Substitutions in a minibinder against a RelE family toxin

The site on this RelE family toxin from Chitinophagaceae posed a problem of mixed chemistry. Aliphatic and aromatic side chains lay beside a run of glutamates, so a binder had to cover nonpolar surface without stranding charged groups away from water or a partner. All structures and binding outcomes here were computed, and none was measured.

Target sequence: MSYQVVFQSEAVIDTQTAFEWYEQQRSGLGYELIEEIEEALERLSRHPQHYSAPNQKYRKLRIKRFPYLIIFEIEDLKVIVIAVRRISQEPIH

Starting binder, 92 residues: MSEAEAEALAFIEGAERFVARYIEYVEEHTPDPEERREDIEVLREAGREIREALEELTPENPERQFRKVIKLFADVLVRFQELRRERRERRR

The binder met the target with helices 1 and 3. Helix 1 lay mainly against target F19, Y31 and I34, while helix 3 ran from target S9 and V12, across the strand residues V5 and F7, to the helix carrying E38, E39 and E42. Each design changed one binder residue in the current lead, initially the starting sequence.

Design 1. Q81R replaced a helix 3 glutamine that touched target L41 and E42, hydrogen-bonded to S45 and had a backbone hydrogen bond with E38. The takeaway was that predicted binding deteriorated sharply. No reliable complex emerged. Despite the nearby glutamates, a long, charged side chain may have been hard to accommodate beside target L41.

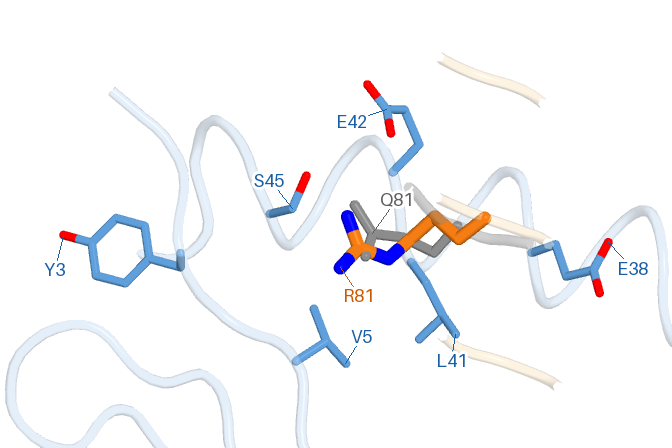
Q81R near target V5, E38, L41, E42 and S45, with the old side chain gray, the new one orange and target residues blue. The close-ups each come from a single predicted structure, whose polar contacts are dashed; the discussion ignores those that don't recur across predictions.

Design 2. L77F exchanged a helix 3 leucine that rested against target F7 and E38. This entry was a large predicted regression from the current lead. The binder could not be placed with confidence, perhaps because a rigid ring did not fit the space that leucine had occupied.

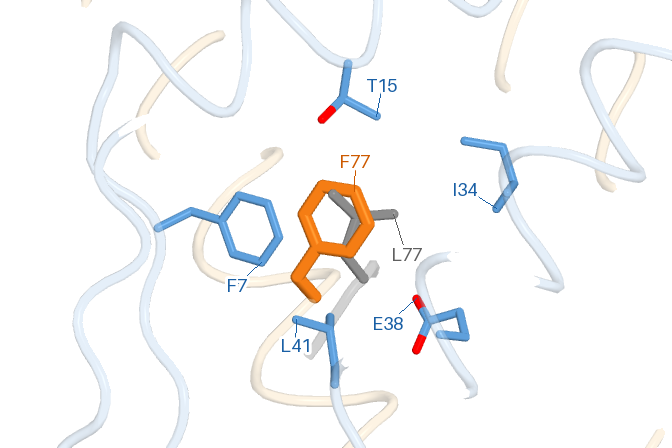
L77F with target F7, T15, I34, E38 and L41.

Design 3. F18M altered a helix 1 ring that contacted target F19, Y31 and I34, with a backbone hydrogen bond to Y31. On evaluation, this binder was predicted to bind more weakly than the current lead. Methionine kept F19 and the hydrogen bond but no longer packed against Y31 or I34, although binder F73 gained target T15. A broad ring probably covered this hydrophobic cluster better than a thin, flexible chain.

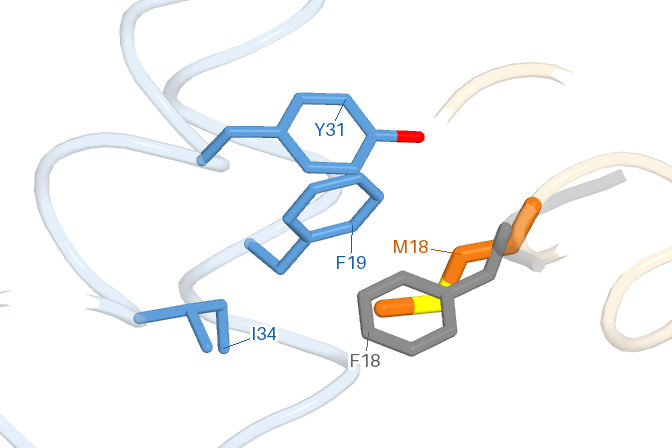
F18M with target F19, Y31 and I34.

Design 4. I70F changed a helix 3 isoleucine nestled against target S9, V12 and I13. Compared with the current lead, it produced much looser predicted binding. The modelled placement was unreliable, leaving no new contacts to interpret. The larger ring plausibly prevented the two helices from approaching closely.

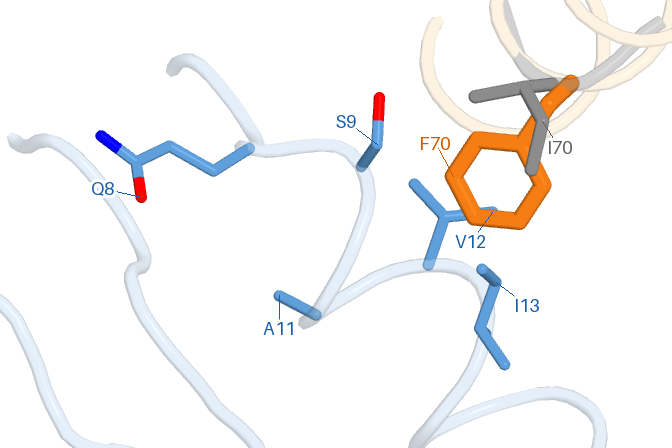
I70F, overlaid on the earlier design's pose, with target Q8, S9, A11, V12 and I13.

Design 5. R84H replaced a helix 3 arginine that lay along target E38 and formed a salt bridge with E39. According to the model, it likely diminished binding. Histidine only grazed target E42, while binder Y22 gained a hydrogen bond to target E38. Being shorter and mostly neutral, histidine was presumably a poor partner for the glutamates.

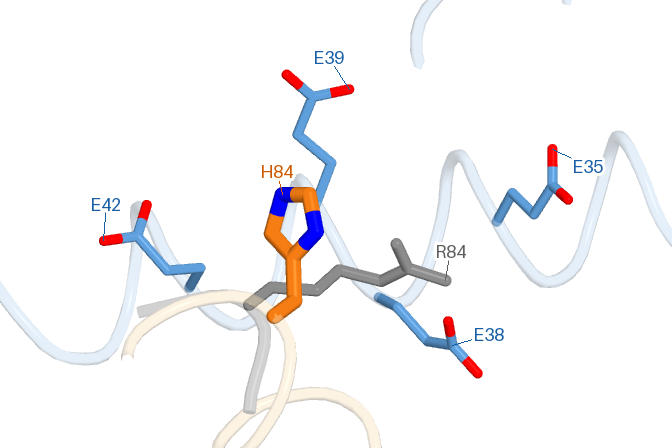
R84H with target E35, E38, E39 and E42.

Design 6. Y22L exchanged a helix 1 tyrosine that touched target Y31 and I34 and had a backbone hydrogen bond with Y31. The variant's predicted affinity seemed lower than that of the current lead. Leucine contacted target F19 and Y31 instead. Binder V26 and L77 gained contacts, but binder F18 lost its hold on target Y31, and binder Y25 lost its hydrogen bond to target E35. The cost may have come from this wider rearrangement.

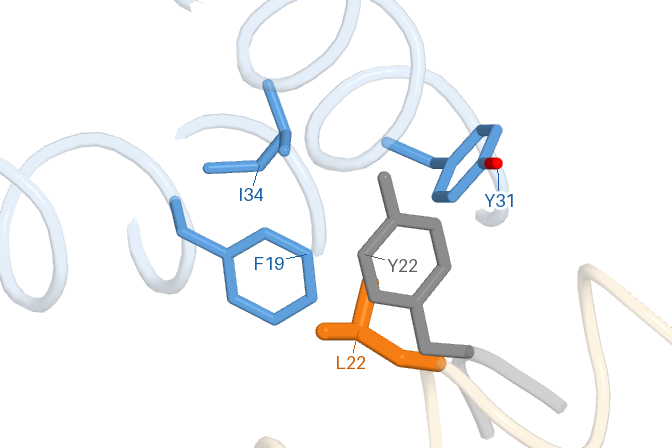
Y22L with target F19, Y31 and I34.

Design 7. R84E reversed the charge of the arginine that lay against target E38 and paired with E39. The upshot was that computed binding deteriorated. Glutamate found no lasting partner, and binder F18 lost target I34. New hydrogen bonds from binder Y22 and Q81 to target E38 and E42 did not compensate. Together with the histidine result, this suggested that the acidic patch favored a cation here.

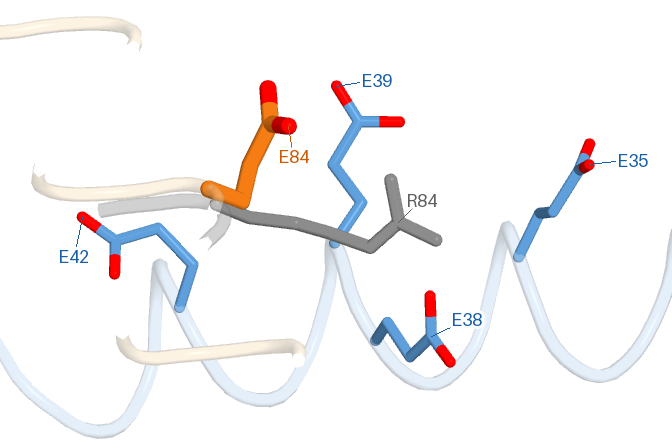
R84E with target E35, E38, E39 and E42.

Design 8. R67Q changed a helix 3 arginine that had no persistent contact with the target. The entry was a large predicted improvement, and it became the current lead. Glutamine hydrogen-bonded to target S9, and binder R21 and Y22 gained hydrogen bonds to target S27 and E38. The shorter, neutral amide probably suited the serine hydroxyl and helped seat the binder. The Y22 bond alone was an unlikely explanation, having also appeared in designs 5 and 7.

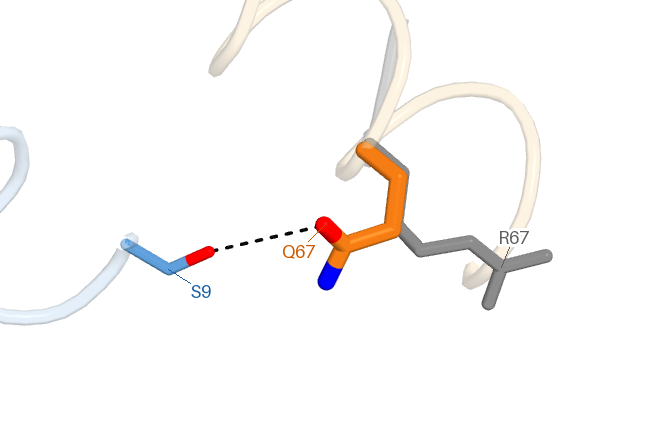
R67Q with target S9.

Design 9. Q81M, on the R67Q background, replaced the glutamine that touched target L41 and E42 and hydrogen-bonded to S45. This binder was predicted to bind more strongly, and R67Q+Q81M became the current lead. Methionine gave up the hydrogen bond but touched all three residues and reached target V5. A flexible, uncharged chain apparently suited the nonpolar surface of V5 and L41, consistent with the poor showing of arginine.

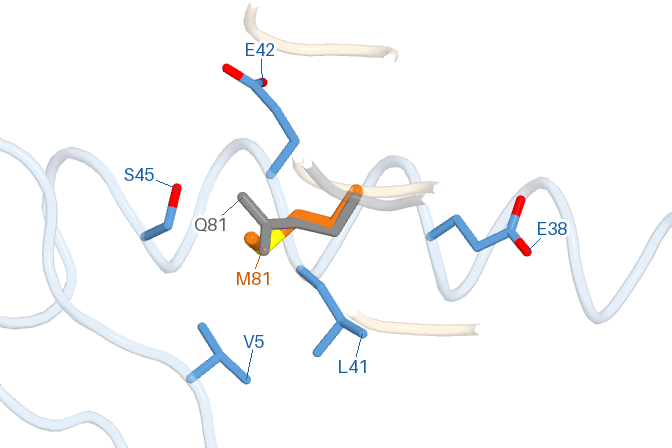
Q81M with target V5, E38, L41, E42 and S45.

Design 10. F73D exchanged a helix 3 ring that covered target V12, T15 and Q16. It produced roughly equivalent predicted binding, and the current lead stayed. Aspartate only brushed V12 and Q16. That so drastic a change was tolerated suggested that the ring's packing had contributed little.

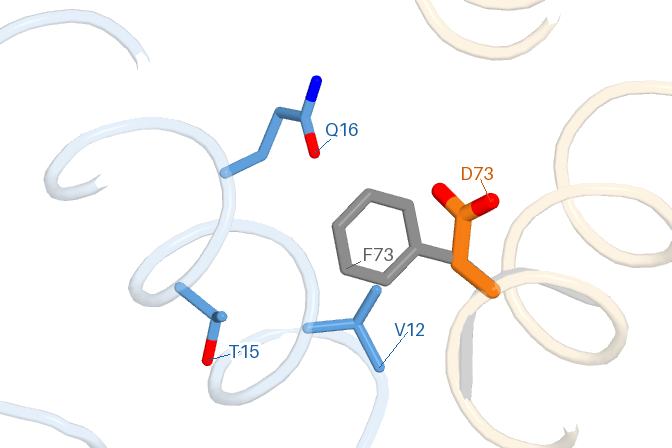
F73D with target V12, T15 and Q16.

Design 11. F73Q replaced the same phenylalanine, which lay over target V12, T15 and Q16. By the model's account, it likely had little effect on binding and was not kept. Glutamine touched V12 and hydrogen-bonded to Q16, while binder F11 lost target Q16 and binder L77 lost target I34. The polar gain may have offset the lost packing.

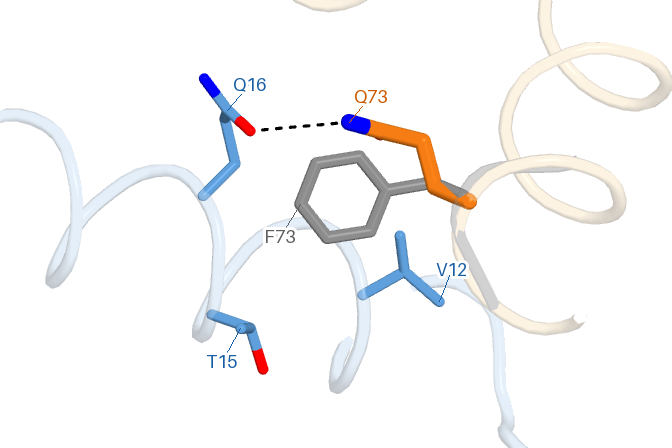
F73Q with target V12, T15 and Q16.

Design 12. L77A shortened the leucine, which now contacted target F7 and I34. Predicted affinity appeared far lower than that of the current lead. Alanine kept only F7, and binder F18 and R21 in helix 1 lost contacts around target Y31 and I34. With both a larger and a smaller residue faring badly, position 77 seemed to need a close fit that also supported the neighboring helix.

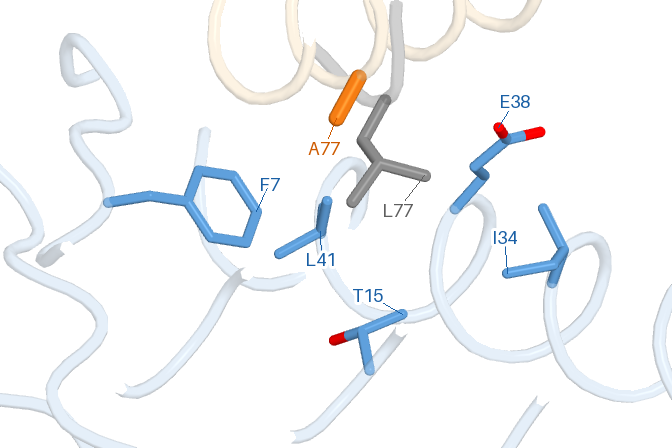
L77A with target F7, T15, I34, E38 and L41.

Design 13. Y22W enlarged the tyrosine that contacted target Y31 and I34 and by now hydrogen-bonded to E38. The takeaway was a steep deterioration in modelled binding. Tryptophan retained the Y31 and I34 contacts but not the E38 bond, and binder F18 and L77 both lost target I34. The bulky indole probably crowded its neighbors while offering the glutamate no suitable partner.

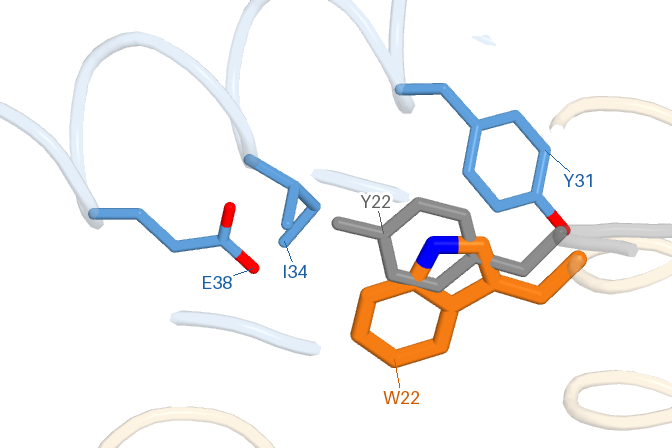
Y22W with target Y31, I34 and E38.

Design 14. Q67L replaced the glutamine that hydrogen-bonded to target S9. This entry was a predicted regression from the current lead. Leucine, similar in size but unable to form that bond, made only glancing contact with S9. This supported the inference that the amide itself mattered, beyond removal of the original arginine.

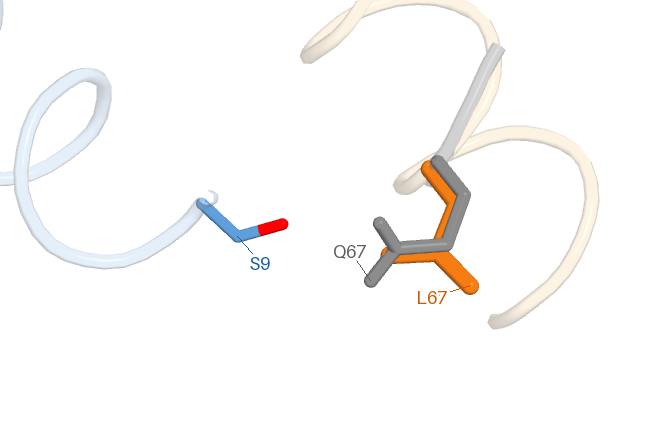
Q67L with target S9.

Design 15. F73Y added a hydroxyl to the ring lying against target V12, T15 and Q16. When evaluated, the binder was predicted to bind more strongly, making R67Q+F73Y+Q81M the current lead. Tyrosine touched V12 and Q16 and hydrogen-bonded to Q16, and binder G14 gained a backbone hydrogen bond with that same glutamine. Combining a ring with a polar group may explain the gain, since phenylalanine, aspartate and glutamine each offered only one of the two.

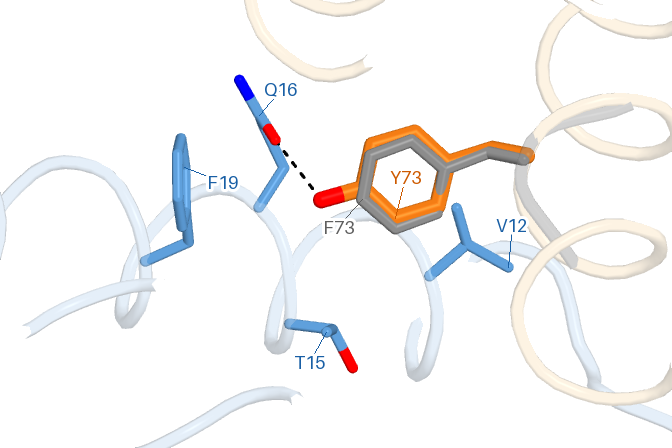
F73Y with target V12, T15, Q16 and F19.

Design 16. R84K exchanged the arginine that now touched target E35 and formed salt bridges with E38 and E39. Compared with the current lead, it gave about equivalent computed binding and was not adopted. Lysine lay against E38 and E39 and kept the E38 salt bridge. A long, positive side chain appeared sufficient, which neither histidine nor glutamate had provided.

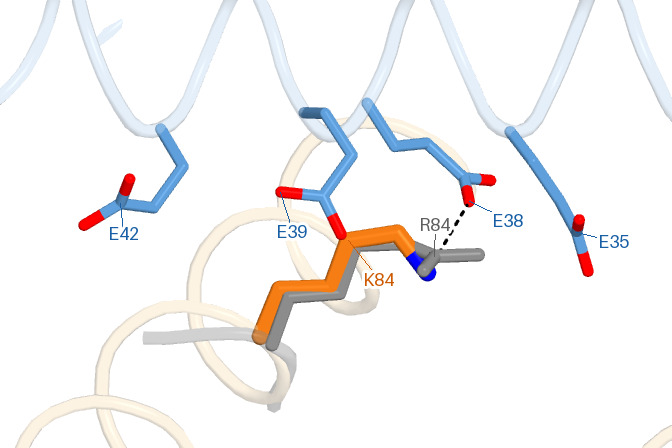
R84K with target E35, E38, E39 and E42.

Design 17. R17Q changed a helix 1 arginine that only skimmed target E20 and Y31. The model indicated that binding was likely unaffected, so the current lead stood. Glutamine grazed Y31, and the bond between binder G14 and target Q16 disappeared. Neither that bond nor the peripheral charge seemed important.

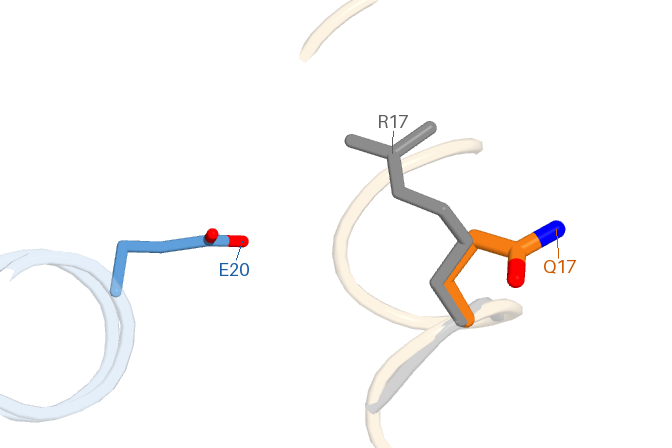
R17Q with target E20.

Design 18. R88Y replaced an arginine late in helix 3 that paired with target E42 but also sat near the positive target R46. The variant's predicted affinity was seemingly about the same, and it was not carried forward. Tyrosine had no sustained contact with the target. Losing an attraction and a repulsion together may have left little net change.

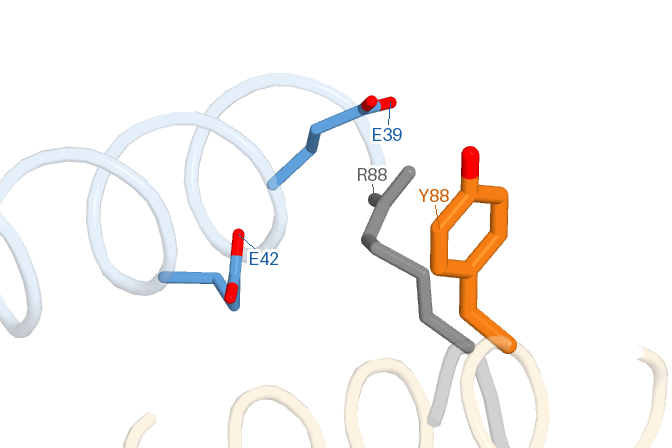
R88Y with target E39 and E42.

Design 19. Y22R exchanged the tyrosine that touched target Y31 and I34 and hydrogen-bonded to E38. The conclusion was that predicted binding held steady, leaving the current lead in place. Arginine kept its Y31 contacts, lost I34 and formed a salt bridge with E38. Binder L77 shifted from target I34 to E38, and binder I70 lost target I13. The ion pair probably made up for lost packing, an option that leucine and tryptophan lacked.

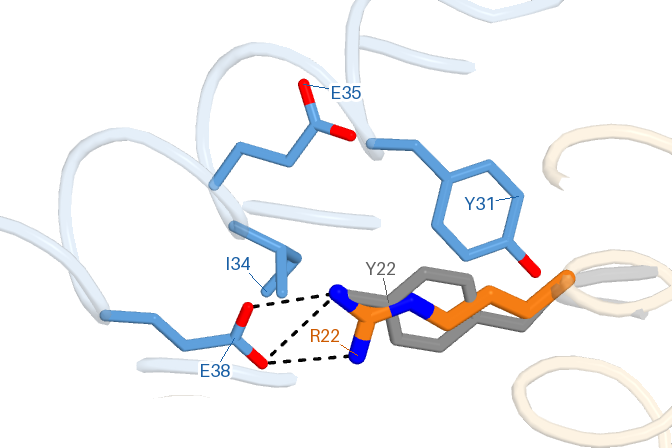
Y22R with target Y31, I34, E35 and E38.

The best design overall was R67Q+F73Y+Q81M, predicted to bind far better than the starting binder, with a confidently modelled interface.

Final sequence: MSEAEAEALAFIEGAERFVARYIEYVEEHTPDPEERREDIEVLREAGREIREALEELTPENPERQFQKVIKLYADVLVRFMELRRERRERRR

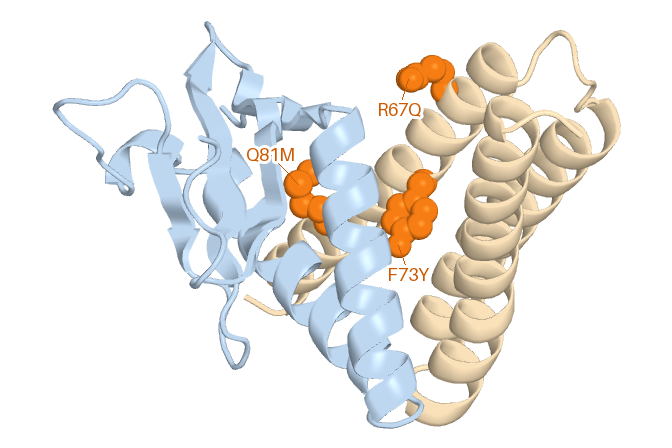
The final complex, with the target pale blue, the binder pale orange and the side chains that differ from the start as orange spheres.

The predictions favored a closely fitted hydrophobic center. Binder F18 supplied a ring against target F19, Y31 and I34, while binder I70 and L77 supplied medium-sized aliphatic chains against target V12 and I13, and F7 and I34, respectively. Binder position 81 did best with flexible, nonpolar methionine reaching target V5 and L41.

Around that center, the predictions favored specific polar partners: glutamine at binder position 67 for target S9, tyrosine at 73 for target Q16, and arginine or lysine at 84 for target E38 and E39. Binder position 22 accepted tyrosine or arginine, each able to lie against target Y31 and reach E38. Binder positions 17 and 88 tolerated the single substitution tried at each.

The predictions argued against phenylalanine at binder positions 70 and 77, smaller or thinner side chains at 77 and 18, leucine or tryptophan at 22, and arginine or leucine at 67. Position 84 fared worse without its positive charge, yet arginine at 81 fared very poorly, so the target's glutamates did not make a cation welcome everywhere near them.